# Designing a minibinder against a DUF3310 domain protein

The target is a protein containing a DUF3310 domain, and the binder is an 89-residue miniprotein.

Target sequence: MNYKFKEKIILDDVMKYIDNTYGGHYAQSQRQSTENIIDQGHGDGFCMGNIMKYTQRYGKKEGKNKADLMKVIHYAVIQLSQDHYKEEERPLGSVMSEKLNNN

Starting binder: MNDYNIEVSIVPDSFLLSSDGLYLLDVELKPKGAPDDYPPAEINLAYDGKSGKWWVFIFEKGAIETFMALPPEVLKEIKAKAKEAIANR

Computed backbone of the complex, before any changes:
């Protein structure tokens, strides 16, 4: 299928972005924080709130930042997961969030 | 003697209160006295005022290491400035 707006290429890049978000030294801590904030009952507010926040930021300081749109897409995927693709695990705390909370 | 040579500021236009009471806002960290074009470390925060719990999200590799090296006084300043921004909304 030929896609006029490069949907296949872009969605493949979104998957690489998401993989990199979860693959670094403290990046698993970010996934665990996301799972924990959802388990605490903030799933809708966190995902929809961040979609709004990164939409507001797009095109501001430093121009049109591709990473902001990647975040918007990622949070939309997490929202779809919560509402329409349910196979949930209970999340654990993250090292970064624990550092701030414990100080 | 450490003067905690870190400037803590709230990112303009980063504040959002979610429908379920979660505060979302971003913080920038940079050396005090740095040039205006110095690239700050960005920290994305979520805060629940009912539980007092914070979540931290950092997507830039260097910013993670900067955050993990911060002394308690700077961490307290981050929380204080975030709460001040919340209170002034």
């Amino acid at each position: 299928m030929n896609y006029k707006f490069k949907e296949k290429i872009i969605l493949d890049d979104v998957m690489k972005y998401i993989d990199n978000t979860y693959g670094g030294h403290y990046a698993q801590s970010q996934r665990q924080s996301t799972e924990n904030i959802i388990d605490q009952g903030h799933g809708d507010g966190f995902c929809m709130g961040n979609i709004m926040k990164y939409t507001q930021r797009y095109g501001k300081k430093e121009g049109k930042n591709k990473a902001d749109l990647m975040k918007v897409i990622h949070y939309a995927v997490i929202q779809l997961s919560q509402d329409h693709y349910k196979e949930e695990e209970r999340p654990l705390g993250s090292v970064m969030s624990e550092k701030l909370n414990n100080n | 003697m450490n003067d905690y040579n870190i400037e803590v500021s709230i990112v303009p236009d980063s504040f959002l209160l979610s429908s379920d009471g979660l505060y979302l806002l971003d913080v920038e960290l940079k050396p005090k006295g740095a040039p205006d074009d110095y690239p700050p470390a960005e920290i994305n925060l979520a805060y629940d005022g009912k539980s007092g719990k914070w979540w931290v999200f950092i997507f830039e590799k260097g910013a993670i290491e900067t955050f993990m090296a911060l002394p308690p006084e700077v961490l307290k300043e981050i929380k204080a400035k975030a709460k001040e921004a919340i209170a002034n909304r």

The site is largely helical. It includes the target's Tyr26, a nonpolar patch around Ile37, Phe46 and Gly49, and a basic stretch with Lys53, Arg57 and Lys61. The binder faces it mainly with strands and loops.

All structures and outcomes here are computed, so every judgment of binding is a prediction, not a measurement. Each step mutates the incumbent, the best binder so far, and is compared with it.

## Step 1. Lys53Ser and Ile64Ala

The binder's Lys53, on strand 5, hydrogen-bonds to target Asn36, and its loop residue Ile64 rests against target Tyr26 and Met96. The pair scores above the starting design and becomes the incumbent.

Ser53 has no lasting contact, but Ala64 makes a backbone hydrogen bond to Tyr26, and binder Glu60 engages target Gly24 and His25. A smaller side chain may let the loop settle closer, though neither mutation can be credited alone.

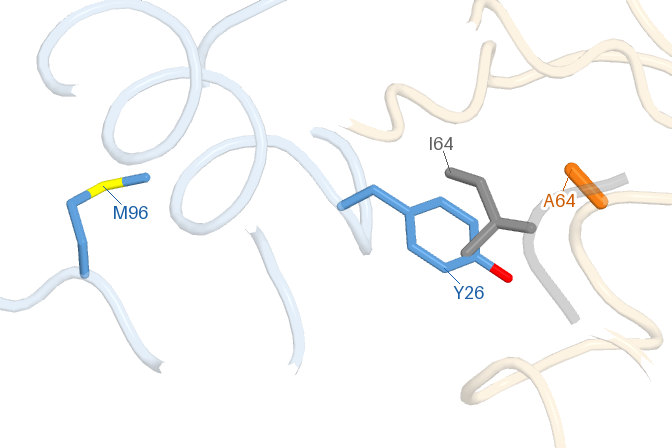
Ile64Ala near target Tyr26 and Met96, with the old side chain gray, the new one orange and target residues blue. The close-ups each come from a single predicted structure, whose polar contacts are dashed; the discussion ignores those that don't recur across predictions.

## Step 2. Asp26Glu

Asp26, on binder strand 3, forms salt bridges with target Lys53 and Arg57. The mutant scores far below the incumbent.

No reliable binding mode is predicted. The charge is unchanged, so the extra methylene probably carries the carboxylate out of position.

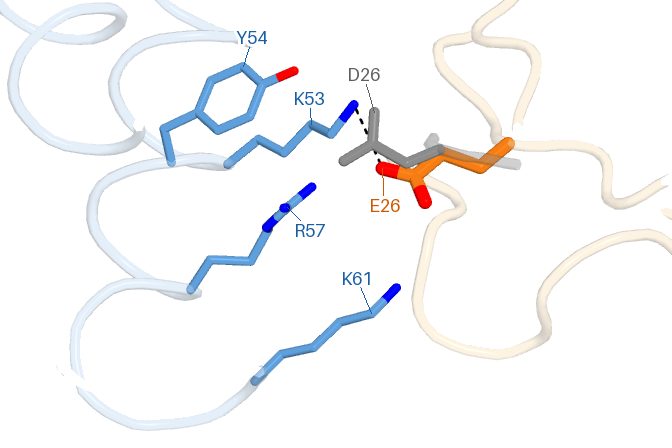
Asp26Glu with target Lys53, Tyr54, Arg57 and Lys61.

## Step 3. Glu42Gln

On strand 4, the binder's Glu42 pairs with target Arg57 and Lys71. With glutamine there, the design scores below the incumbent.

Gln42 only grazes Arg57, and the salt bridge from binder Glu28 to target Lys61 also disappears. An amide seems a poor substitute for a negative charge among these basic residues.

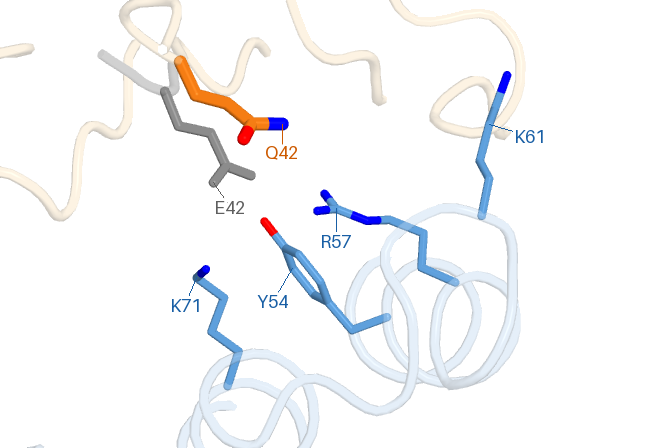
Glu42Gln with target Tyr54, Arg57, Lys61 and Lys71.

## Step 4. Trp55Leu

Trp55, on binder strand 5, lies against target Ser33, Ile37, Gln40 and His42 and hydrogen-bonds to Asn36. Leucine scores far below it.

The binder's placement becomes uncertain. Leucine likely covers too little of this surface, and it lacks the indole's hydrogen-bond donor.

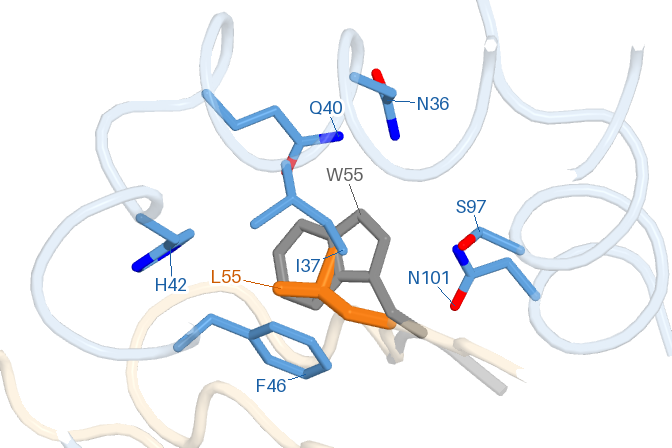
Trp55Leu with nearby target residues, including Asn36, Ile37, Gln40 and His42.

## Step 5. Leu16Phe and Trp55Phe

Leu16, on binder strand 2, touches target Gly49, Met52 and Lys53, while Trp55 covers the patch around target Ile37. Together the mutations score far below the incumbent.

The model finds no convincing complex. Phe16 might crowd the helix and Phe55 cannot donate a side-chain hydrogen bond, but this step does not separate their effects.

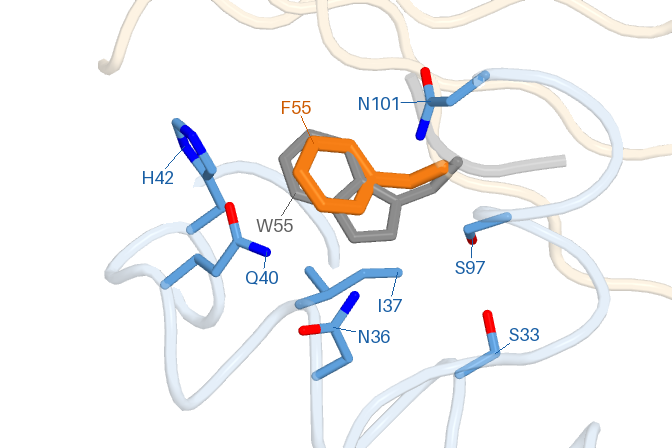
Trp55Phe with nearby target residues, including Ser33, Asn36, Ile37 and Gln40.

## Step 6. Asp26Asn

This mutation keeps the size of binder Asp26, the partner of target Lys53 and Arg57, and removes its charge. The result scores far below the incumbent.

The binder has no dependable docking position. Read with step 2, this suggests that both the charge and the short reach of aspartate matter.

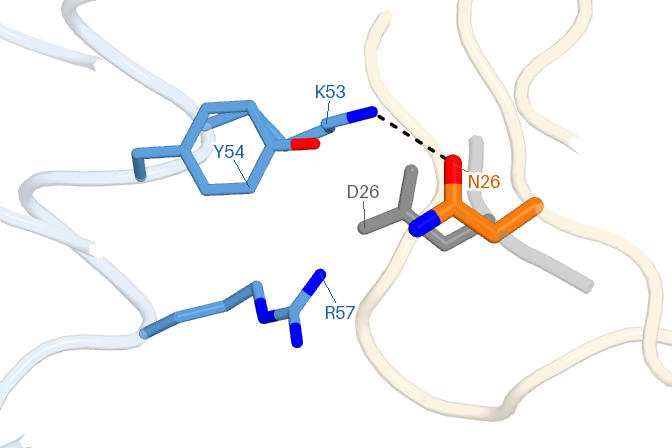
Asp26Asn with target Lys53, Tyr54 and Arg57.

## Step 7. Val11Ile, Glu28Asp and Phe59Glu

The binder's loop residue Val11 touches target Lys61, with which Glu28 on strand 3 forms a salt bridge. Phe59, in another binder loop, leans on target Lys71. The trio scores above the incumbent and replaces it.

Ile11 and Asp28 preserve the Lys61 contacts. Glu59 meets target Tyr54, Lys71 and Tyr75, hydrogen-bonding to the last. An acid plausibly suits this basic, polar corner, although the gain belongs to the set.

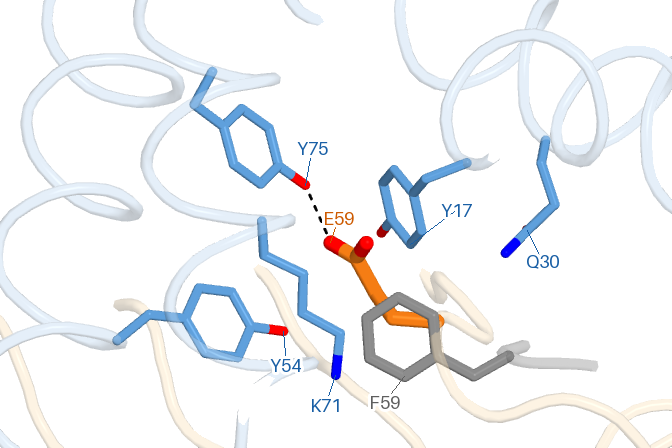
Phe59Glu with target Tyr17, Gln30, Tyr54, Lys71 and Tyr75.

## Step 8. Asp20Gly and Phe57Asp

Binder Asp20, in a loop, hydrogen-bonds to target His42. Phe57, on strand 5, sits against target Ser33, Thr34, Ile37 and Phe46. This variant scores below the incumbent.

Gly20 hardly reaches His42. Asp57 retains Phe46 and hydrogen-bonds to target Tyr75 but gives up the rest. Either the missing His42 bond or a charge on a nonpolar patch could be responsible.

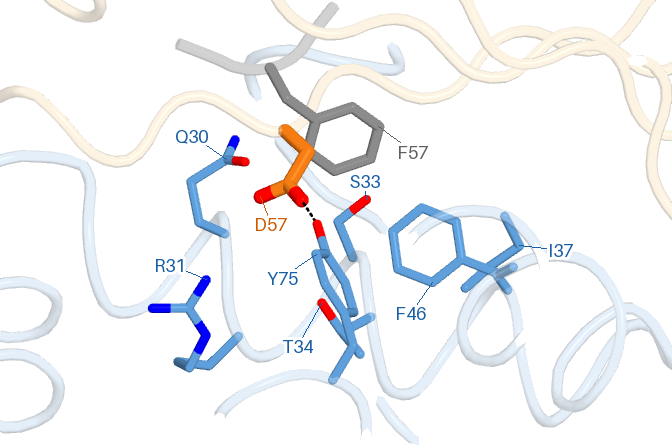
Phe57Asp with nearby target residues, including Ser33, Thr34, Ile37, Phe46 and Tyr75.

## Step 9. Leu24Met

Leu24, on binder strand 3, nestles against target Gly49 and Asn50. Methionine scores below leucine here.

Met24 touches target Phe46 and Gly49, the binder shifts, and its Asp13 and Phe15 lose their backbone hydrogen bonds to target Gln56. The longer side chain may fit the shallow surface over the glycine less well.

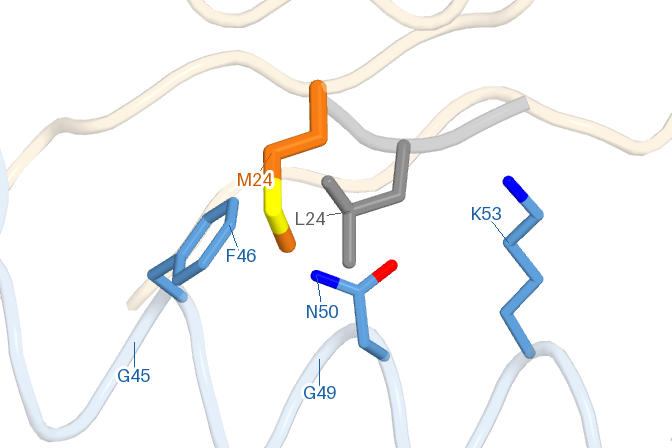
Leu24Met with target Gly45, Phe46, Gly49, Asn50 and Lys53.

## Step 10. Ile11Gln

The binder's loop residue Ile11 rests on target Lys61. The mutant scores far below the incumbent.

Gln11 merely brushes target Arg57 and Lys61, and the loop's backbone bonds to target Gln56 vanish. A branched nonpolar residue, valine or isoleucine, may steady the loop against the lysine's hydrocarbon stem.

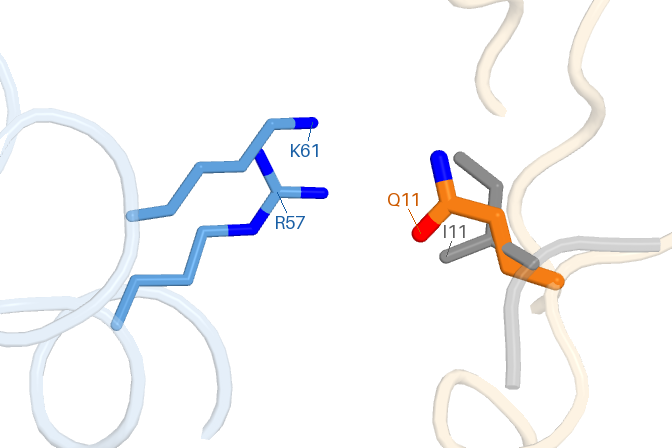
Ile11Gln with target Arg57 and Lys61, the old binder overlaid on the new pose.

## Step 11. Trp55Phe

Binder Trp55 hydrogen-bonds to target Asn36 and contacts Ile37, Gln40 and His42. On its own, phenylalanine scores below the incumbent.

Phe55 keeps Ile37 and Gln40 but loses Asn36 and His42, so an aromatic ring appears to do part of tryptophan's job. The deeper drop in step 5 probably involved Leu16Phe, although the incumbent has since changed.

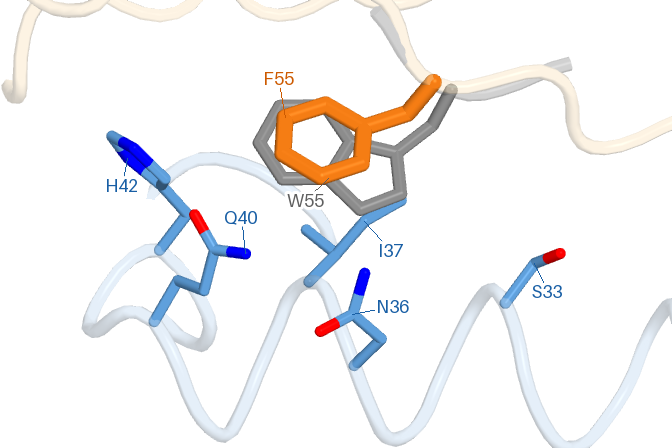
Trp55Phe with target Ser33, Asn36, Ile37, Gln40 and His42.

## Step 12. Glu65Gln

Glu65, in a binder loop, touches target Tyr26. The mutant scores above the incumbent and takes its place.

Gln65 has no persistent target contact. Binder Trp55, Phe57 and Ile58 gain packing against target Ser33, Gln30 and Tyr26, respectively, while Glu59 leaves target Tyr75. The benefit may be indirect, as the new residue's contacts do not explain it.

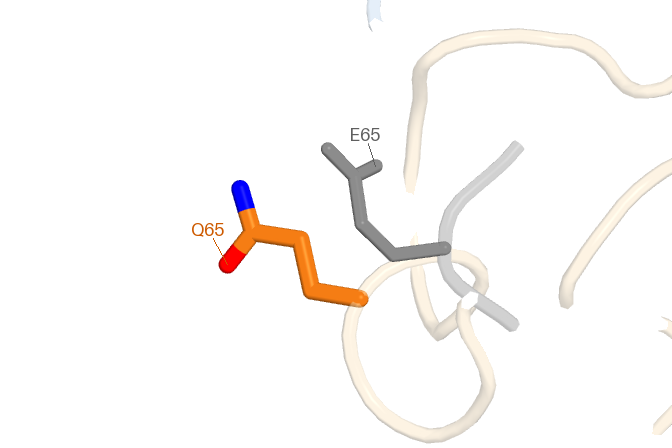
Glu65Gln, with the old binder overlaid on the new pose and no target residue close enough to draw.

## Step 13. Asp13Arg, Leu22Gln and Glu60Ser

The binder's Asp13 makes a backbone hydrogen bond to target Gln56, and Leu22 on strand 3 contacts target Ile37, His42 and Phe46. Loop residue Glu60 lies along target Gly24, His25 and Tyr26. The combination scores far below the incumbent.

No trustworthy pose emerges. A positive charge near a basic surface, an amide on a nonpolar patch and a shortened loop side chain could each contribute.

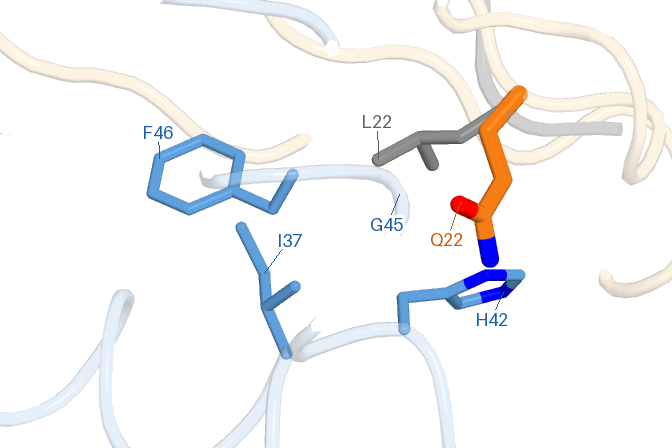
Leu22Gln with target Ile37, His42, Gly45 and Phe46, the variant overlaid on the earlier pose.

## Step 14. Pro12Leu and Asp13Asn

Binder Pro12 has no regular target contact, while its loop neighbor Asp13 bonds through the backbone to target Gln56. The double mutant scores below the incumbent.

Leu12 remains unengaged, and Asn13 loses that bond and only skims target Lys61. Losing proline's rigidity or aspartate's charge may unsettle the loop.

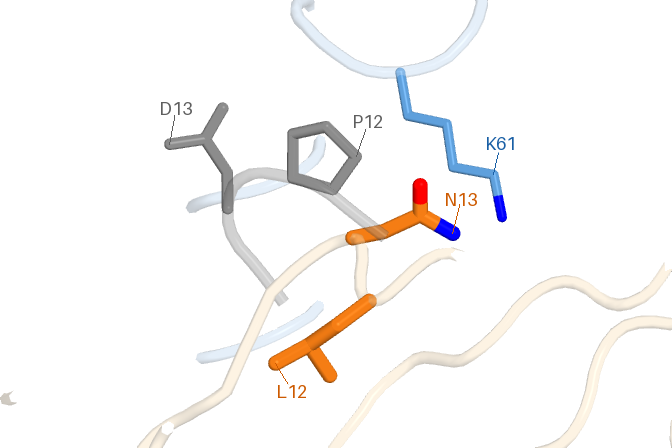
Pro12Leu and Asp13Asn with target Lys61, the old binder overlaid on the new pose.

## Step 15. Glu60Arg

Besides packing along target Gly24, His25 and Tyr26, binder Glu60 hydrogen-bonds to the backbone of the latter two. Arginine scores far below it.

Arg60 scarcely contacts Tyr26, and binder Glu59 loses a salt bridge to target Lys71. New hydrogen bonds from binder Asn44 do not compensate. Glutamate can accept bonds from backbone NH groups and arginine's side chain cannot, which likely contributes.

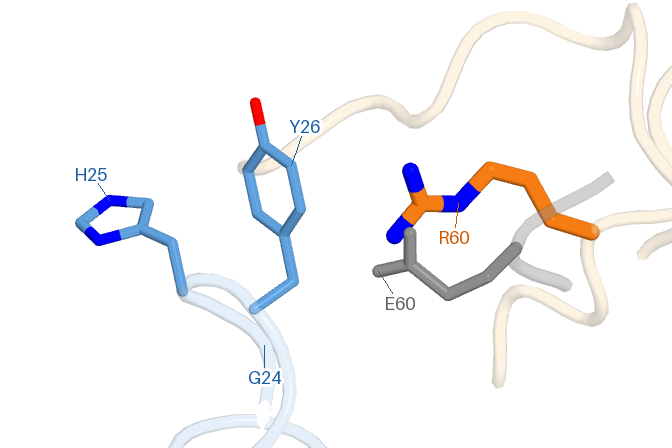
Glu60Arg with target Gly24, His25 and Tyr26.

## Step 16. Val56His

Val56, on binder strand 5, makes only glancing contact with target Gln30. The mutant scores about level with the incumbent, which stays.

His56 is similarly peripheral, so this position probably contributes little.

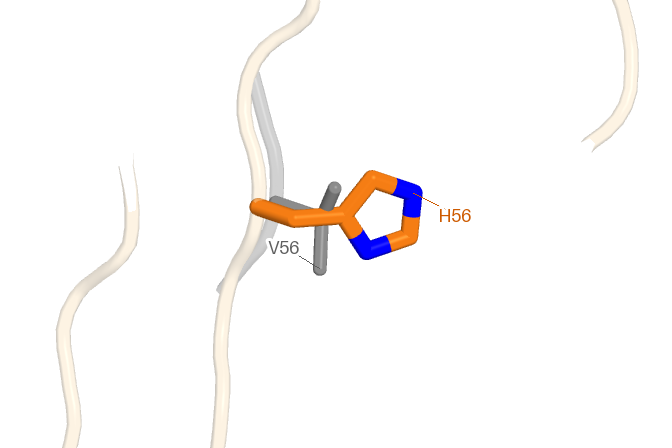
Val56His, with no target residue close enough to draw.

## Step 17. Glu60Ile

Here a nonpolar residue replaces binder Glu60, the hydrogen-bond partner of the target's His25 and Tyr26 backbone. The design scores below the incumbent.

Ile60 still packs against Tyr26 but loses the hydrogen bonds. That remaining packing, and the absence of a reversed charge, may explain why it costs less than arginine.

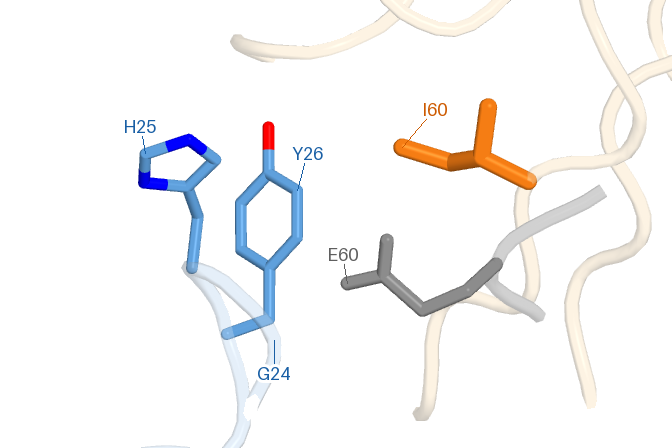
Glu60Ile with target Gly24, His25 and Tyr26.

## The resulting design

The best design comes from step 12 and carries Val11Ile, Glu28Asp, Lys53Ser, Phe59Glu, Ile64Ala and Glu65Gln. It scores far above the start, and its interface is predicted with confidence.

Final binder: MNDYNIEVSIIPDSFLLSSDGLYLLDVDLKPKGAPDDYPPAEINLAYDGKSGSWWVFIEEKGAAQTFMALPPEVLKEIKAKAKEAIANR

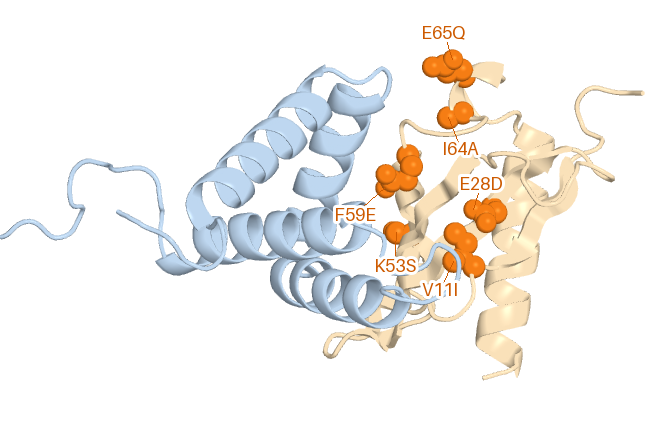
The final complex, with the target pale blue, the binder pale orange and the side chains that differ from the start as orange spheres.

## What this target wants

The predictions favor acids facing the target's basic residues. Binder Asp26, against target Lys53 and Arg57, appears to need both its charge and its length. Binder Glu42, Asp28 and Glu59 pair with target Arg57, Lys61 and Lys71, respectively, and Glu60 is preferred for bonding to the backbone of target His25 and Tyr26.

Along the target's helices, the models favor tryptophan at binder position 55 and leucine at 24. Binder Leu16, Leu22 and Phe57 complete the nonpolar face, though they were changed only in combinations. A branched nonpolar residue at binder position 11 seems to help its loop hold target Gln56, while position 56 of the binder accepts histidine.

The changes predicted to weaken binding, and so to avoid, are neutralizing binder Asp26 or Glu42, lengthening Asp26, shrinking Trp55, putting methionine at 24 or glutamine at 11, and replacing Glu60 with a nonpolar or, especially, a positive side chain.